The target is a PhnB-like domain-containing protein from Microbacterium.

Target sequence: MGFNGQAADALAFYQGVFGGKLDITRYSEMPMEEAPGEPDWVMHGQLELDNGITLMAADGPESRTSGNVEICLYGDDQAELEGLFQKLGEGGTVALPFEPAPWGSWFGQLTDRFGIVWMLEGGSAE

Starting binder sequence: PSKHSKLKITVTIYFGNMPLEFQLKDKQAERFLEFMQEMMKQNLSPEEMTEAILLFLLYLASQKNN

Computed backbone of the complex, before any changes:
């Protein structure tokens, strides 16, 4: 509980392994006490790798839901995204059907059979 | 199908109260989708799938310049 924040330790470890530029912002650096937890918790941590991959992490209120995965997929081919959405949703639960969104692209959300939450966005909606 | 849309994928894995997020673009995003399609054909538990995803993301992170 009194660690420097799980996110800071993880990103520092990955920096040692992969290299990259590490930037950490903790809640104690904010003007007000708006954080739900310890002031040493990481509000936003970012590790930019040389190969173009970016890792990000943050600390928050305790959760017992380890292993949850969320995947956001952005593309410009609506038909490809539609096909993926349908395949990913087999055996799962569709929260938002893949349909035109108010901001001009297609958007949908589902939870697949593994419990992974997918959000797909892209293409040009009318 | 080789002609490609531009792709961006953000994968977030939650370790209790810590989200760990990987952002992938273009070729790396395509490799991740291919990996996911192959893993989804297998009879994995949710925990095994999460571990496979993390290991593959770490593998991608270890690659030098594409």
């Amino acid at each position: 509980m009194g660690f420097n924040g799980q996110a800071a330790d993880a990103l520092a470890f990955y920096q040692g392994v992969f290299g990259g530029k590490l930037d950490i912002t903790r809640y104690s650096e904010m003007p007000m006490e708006e954080a739900p937890g310890e002031p040493d918790w990481v509000m936003h941590g970012q590790l930019e790798l040389d190969n173009g991959i970016t890792l990000m992490a943050a600390d928050g209120p305790e959760s017992r839901t380890s292993g949850n995965v969320e995947i956001c997929l952005y593309g410009d081919d609506q038909a490809e995204l539609e096909g993926l959405f349908q395949k990913l949703g087999e055996g799962g639960t569709v929260a938002l059907p893949f349909e035109p969104a108010p901001w001009g692209s297609w958007f949908g959300q589902l939870t697949d059979r593994f419990g992974i939450v997918w959000m797909l966005e892209g293409g040009s909606a009318e | 199908p080789s002609k490609h849309s531009k792709l961006k994928i953000t994968v977030t894995i939650y370790f209790g109260n810590m989200p760990l997020e990987f952002q992938l673009k273009d070729k790396q995003a395509e490799r991740f989708l291919e990996f996911m399609q192959e893993m989804m054909k297998q009879n994995l538990s949710p925990e095994e799938m999460t571990e496979a995803i993390l290991l593959f993301l770490l593998y991608l992170a270890s690659q030098k310049n594409n």

All structures and binding effects described here come from computation, not measurement.

Design 1 mutates the starting binder from I to V at position 13, F to D at 32 and M to L at 36. In the first strand, I13 grazes target N68 and V69; in the first helix, F32 and M36 rest on target I71 and W118, respectively. On this prediction, the mutations would make binding far weaker. No reliable bound pose emerges. Burying aspartate against hydrophobic surface is a plausible cause, though not an isolated one. The starting binder remains the incumbent.

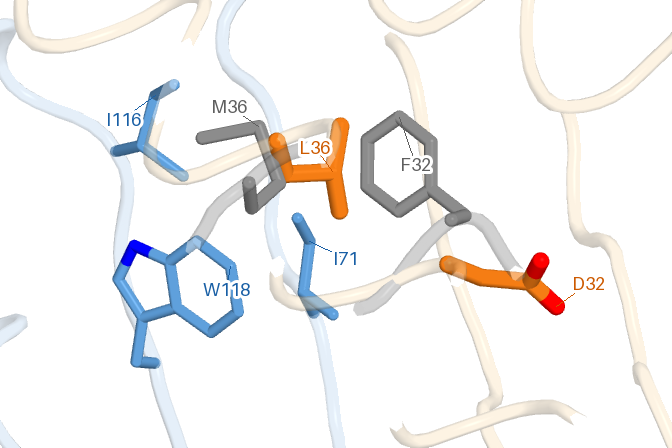
M to L at 36 and F to D at 32, with old side chains gray, new ones orange, and target I71, I116 and W118 blue. Throughout, dashed lines are the polar contacts of just the one model drawn; the text counts only contacts that most of the models share.

Design 2 changes I to A at position 9 and E to T at 21. First-strand I9 lies against target L73, while second-strand E21 contacts target M56 through packing and backbone pairing. With these mutations, the binder is expected to bind more tightly. A9 only skims target C72 and L73, and T21 preserves the existing contacts. Threonine's preference for strands may help, since the contacts offer no explanation. This design becomes the incumbent.

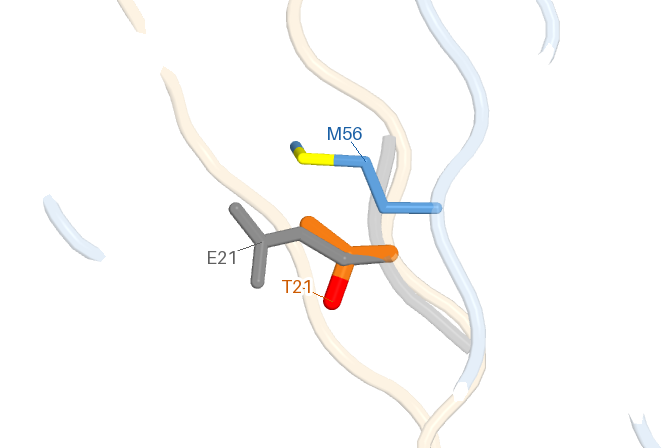
E to T at position 21, beside target M56.

Design 3 changes N to G at loop position 17 and Q to F at first-helix position 28. N17 contacts target E62; Q28 hydrogen-bonds to the target's N51 backbone and leans on its I53. The predicted binding call is a loss. G17 scarcely reaches target E62, and F28 contacts target N51 and I53 without the hydrogen bond, which added bulk may not repay. Neither mutation is kept.

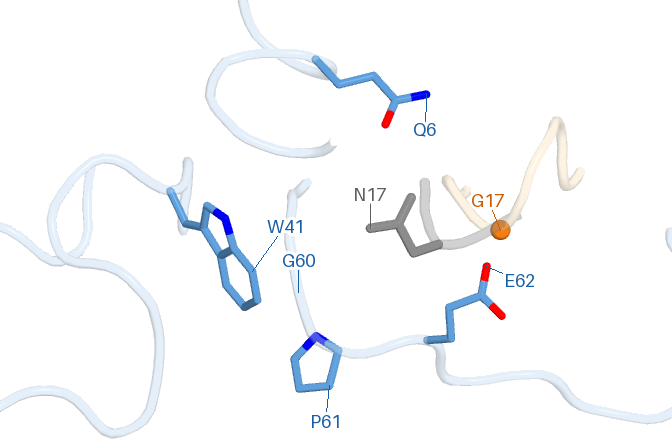
N to G at position 17, near target G60, P61 and E62.

Design 4 changes F to H at position 15 and F to M at 32. First-strand F15 brushes target Q6 and S66, and F32 sits against target I71. On this prediction, the pair would weaken binding. H15 has no consistent contact, M32 only grazes target I71 and L73, and binder Y14 loses hydrogen bonds to target G67 and E70. Either phenylalanine may help seat the first strand. The incumbent stands.

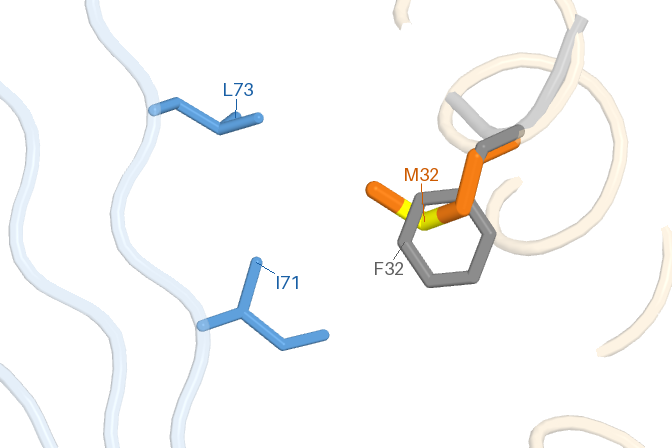
F to M at position 32, with target I71 and L73.

Design 5 changes L to V at position 58 and L to F at 60, both in the second helix. L58 contacts target Y14 and F18, and the L60 backbone hydrogen-bonds to target N51. With these mutations, the binder is expected to bind far less tightly. F60 keeps that bond and reaches target I53, but V58 loses target Y14. Valine may be too short for this aromatic patch, and it favors helices less than leucine. Both are discarded.

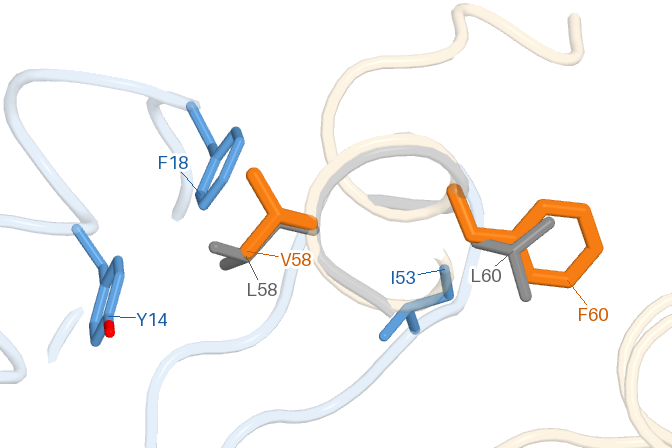
L to F at 60 and L to V at 58, with target Y14, F18 and I53.

Design 6 changes P to R at position 19, where the second-strand proline lightly touches target M56, A57 and A58. The computed binding call is a gain. R19 packs against target A58 and pairs with its backbone, while binder Q23 gains contact with target M56. Proline lacks a backbone amide hydrogen, so the benefit probably reflects better strand pairing, and need not involve arginine's charge. R19 joins the incumbent.

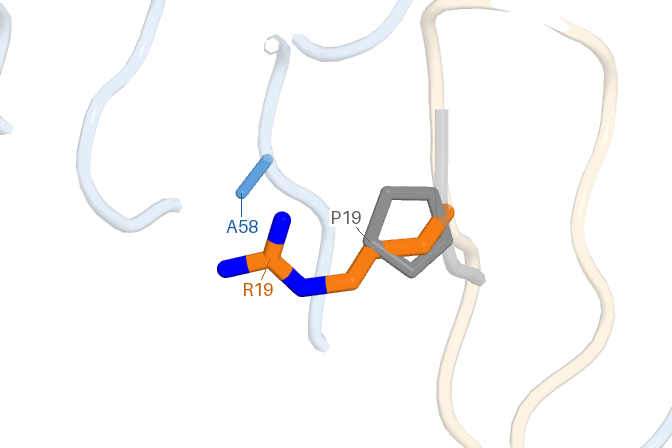
P to R at position 19, beside target A58.

Design 7 changes G to Y at position 16, L to W at 58 and N to Y at 65. Loop residue G16 skims target E62 and S63, L58 rests on target Y14 and F18, and N65, in the tail, contacts target N51. On this prediction, the set would make binding weaker. Y16 only brushes the target loop from G60 to S66, W58 adds target L55, and Y65 largely loses target N51. The looser tail or crowding by the larger rings could be responsible. The incumbent is unchanged.

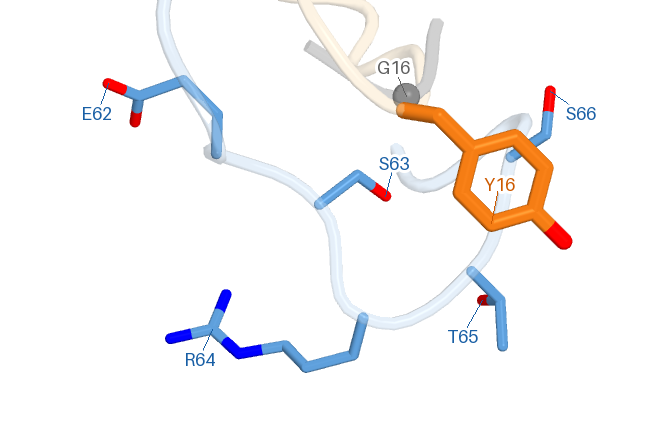
G to Y at position 16, along target E62 through S66.

Design 8 changes L to Y at position 7, N to G at 17 and Q to M at 37. First-strand L7 grazes target Y74 and G75, N17 now pairs with the backbone of target G60, and first-helix Q37 just reaches target L84. With these mutations, the binder is expected to bind more tightly. Y7 settles against target L73, G75 and L84 and hydrogen-bonds to target E80. G17 retains the pairing, and M37 meets target L88. Better coverage of these leucines likely helps, although no single mutation can be credited. All three enter the incumbent.

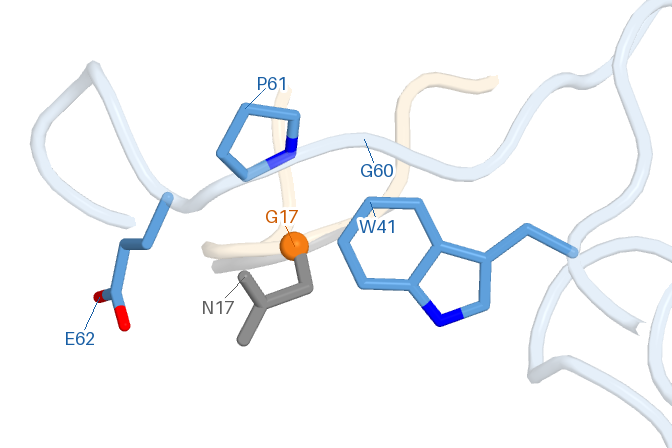
N to G at position 17, near target W41, G60, P61 and E62.

Design 9 changes Q to M at position 28, Q to I at 42 and A to D at 61. Q28 engages target N51 and I53, and the backbone of loop residue Q42 bonds to target R113. Second-helix A61 contacts target F18, with a backbone bond to target N51. The predicted binding call is a large loss. I42 keeps its bond, but M28 does not, and D61 trades target F18 for target L49 and I53. Binder Q63 and N65 lose contacts with target N51, and R19 loses packing with target A58. Charge in a hydrophobic patch plausibly disrupts this region. None is retained.

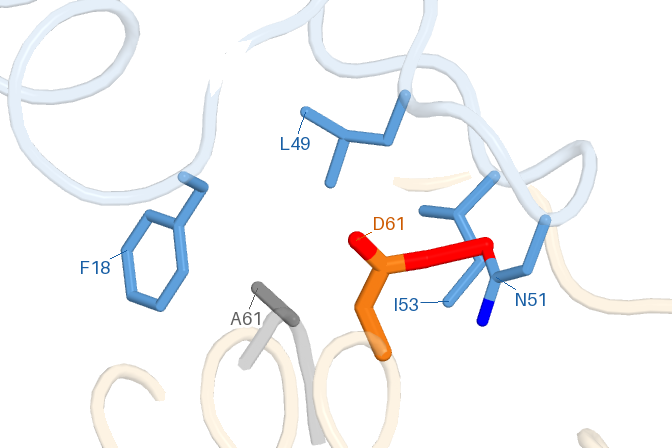
A to D at position 61, among target F18, L49, N51 and I53.

Design 10 changes I to W at position 53 and N to Y at 65. The binder's second-helix I53 grazes target V69 and I116; N65 contacts target N51 and hydrogen-bonds to the target backbone at D50 and N51. On this prediction, binding would be far weaker. W53 packs against both hydrophobic residues, but Y65 forfeits the hydrogen bonds. Despite some new packing elsewhere, binder Q42 loses its bond to target R113 and binder T50 loses target V69. Crowding and a released tail are possible causes. The incumbent stays.

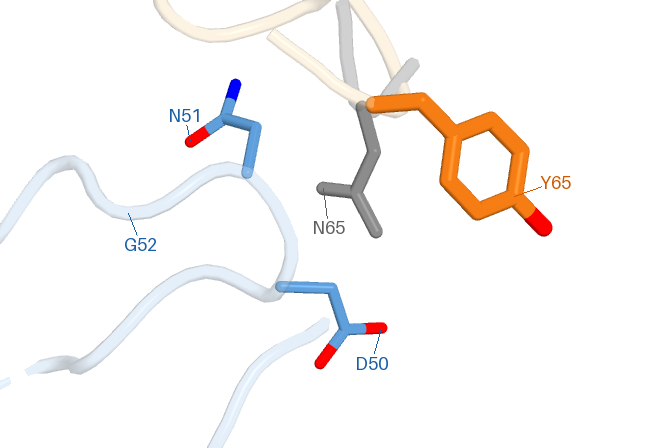
N to Y at position 65, beside target D50, N51 and G52.

Design 11 changes A to L at position 9, L to I at 33 and L to I at 44. A9 skims target C72 and L73, first-helix L33 rests on target L73 and L84, and loop residue L44 brushes target F114. With these mutations, the binder is expected to bind about as tightly. L9 packs against target I71 and L73, I33 keeps its partners, and I44 closes on target F114. Binder K6 and M37 gain contacts, while Y7 loses target L84. These shifts may offset one another, and the incumbent is retained.

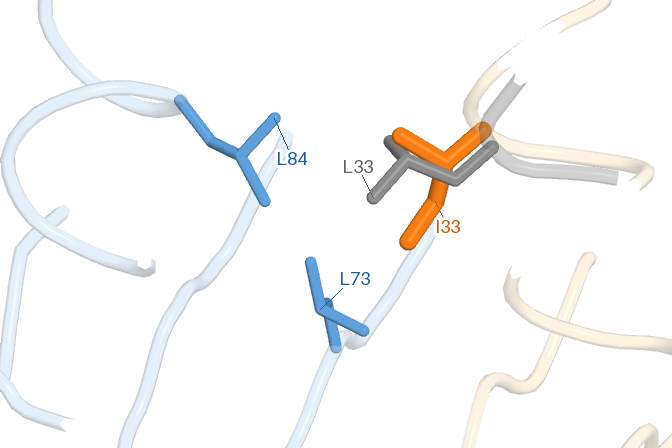
L to I at position 33, against target L73 and L84.

Design 12 changes M to R at position 18 and M back to Q at 37. Second-strand M18 lies against target Q6, A7 and A10, and M37 against target L88. The computed binding call is a large loss. Both replacements make only glancing contacts, and binder G17 and R19 lose their backbone pairing with target G60 and A58. Arginine may fit poorly against the alanines and unseat the strand, while glutamine gives up hydrophobic packing. Both methionines stay.

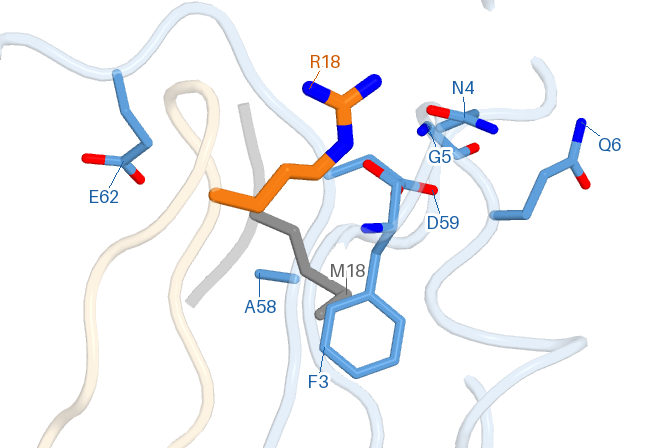
M to R at position 18, near target N4, G5, Q6 and A58.

Design 13 changes T to K at position 12 and Y to W at 14, in the first strand. T12 pairs with the backbone of target E70. Binder Y14 pairs with target N68, packs against it and target E70, and hydrogen-bonds to the latter. On this prediction, the mutations would make binding weaker. Backbone pairing survives, and W14 adds target R64 but loses the bond to target E70. Binder R19 loses packing, and M37 shifts from target L88 to K87. The missing hydroxyl or lysine's lower strand preference may matter. Neither mutation advances.

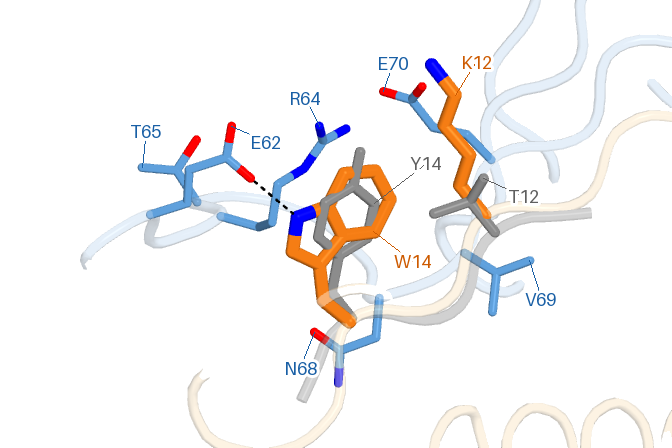
Y to W at 14 and T to K at 12, with target R64, N68 and E70.

Design 14 changes K to L at position 8 and M to I at 40. First-strand K8 pairs with target Y74; first-helix M40 contacts target L88, D112 and F114, and its backbone bonds to target R113. With this pair, the binder is expected to bind roughly as tightly. Both backbone interactions persist, and L8 adds packing against target Y74. However, I40 packs only against target F114, and binder Y7 loses target L84. Gains and losses may cancel, and the incumbent holds.

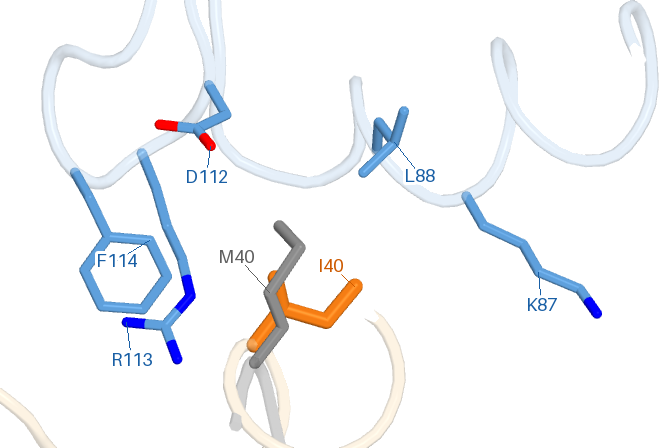
M to I at position 40, with target L88, D112, R113 and F114.

Design 15 changes F to W at position 15 and M to F at 18. F15 brushes target Q6, while M18 rests on target Q6, A7 and A10. The predicted binding call is a loss. W15 remains peripheral, and F18 exchanges target A10 for target D59. Binder G16 and L20 gain contacts, but R19 and N65 lose packing. A rigid ring may follow this surface less well than flexible methionine, though W15 could contribute. Neither is adopted.

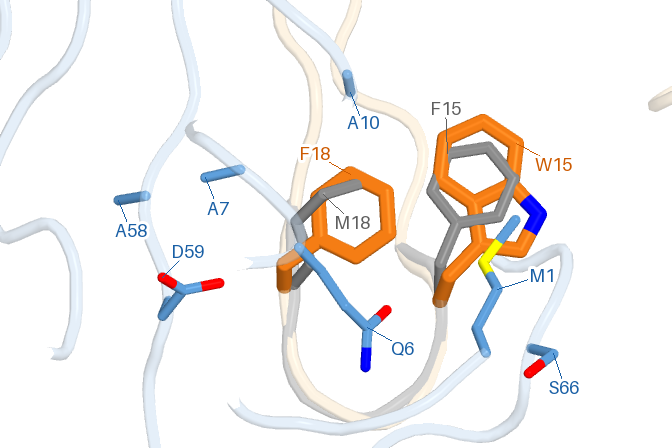
M to F at 18 and F to W at 15, with target Q6, A7, A10, D59 and S66.

Design 16 changes F to M at position 32, A to M at 61 and Q to Y at 63. F32 contacts target I71, A61 contacts target F18, and the backbones of A61 and tail residue Q63 bond to target N51. On this prediction, the mutations would make binding far weaker. Those bonds persist and M61 adds target Y14, L49 and I53, but M32 has no stable contact. Binder M40, Q42 and N65 also lose contacts. Removing the ring at 32 and adding bulk at 61 may displace the helices. The incumbent stands.

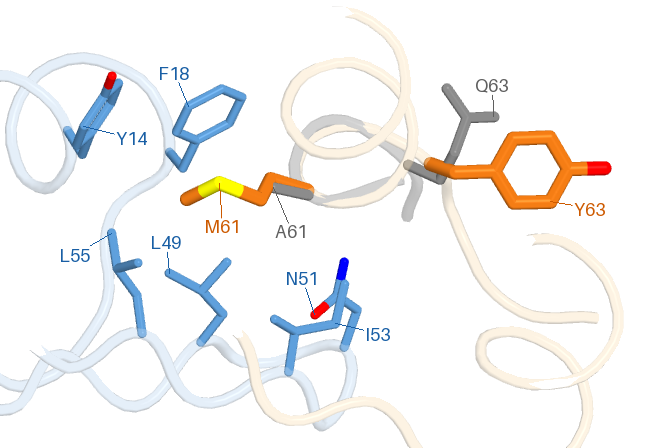
A to M at 61 and Q to Y at 63, with target Y14, F18, L49, N51 and I53.

The best binder overall is design 8, predicted to bind far more tightly than the start. It carries L to Y at 7, I to A at 9, N to G at 17, P to R at 19, E to T at 21 and Q to M at 37.

Final binder sequence: PSKHSKYKATVTIYFGGMRLTFQLKDKQAERFLEFMMEMMKQNLSPEEMTEAILLFLLYLASQKNN

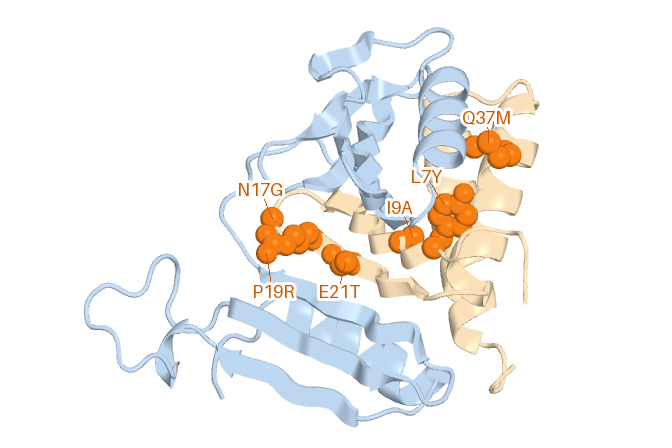
The final complex, with the target pale blue, the binder pale orange and side chains that differ from the start as orange spheres.

The predictions favor a binder that pairs two strands with the target's backbone: binder positions 8 to 14 along target Y74 to N68, and 17 to 23 along target G60 to T54. Position 19 prefers a residue able to donate a backbone hydrogen bond, and it is the only site mutated alone; the other preferences are inferred from combinations. These include tyrosines at 7 and 14 for target E80 and E70, methionine at 18, and threonine at 21, while position 9 accepts alanine or leucine.

In the binder's helices, the predictions favor fitted hydrophobic side chains: phenylalanine at 32 against target I71, methionine at 37 against target L88, leucine at 58 against target Y14 and F18, and a small alanine at 61. Polar amides at 28 and 65 suit the target backbone around N51. They disfavor proline at 19, charge at 18, 32 or 61, and extra bulk at 53, 58 or 61, where additional contacts accompany weaker predicted binding.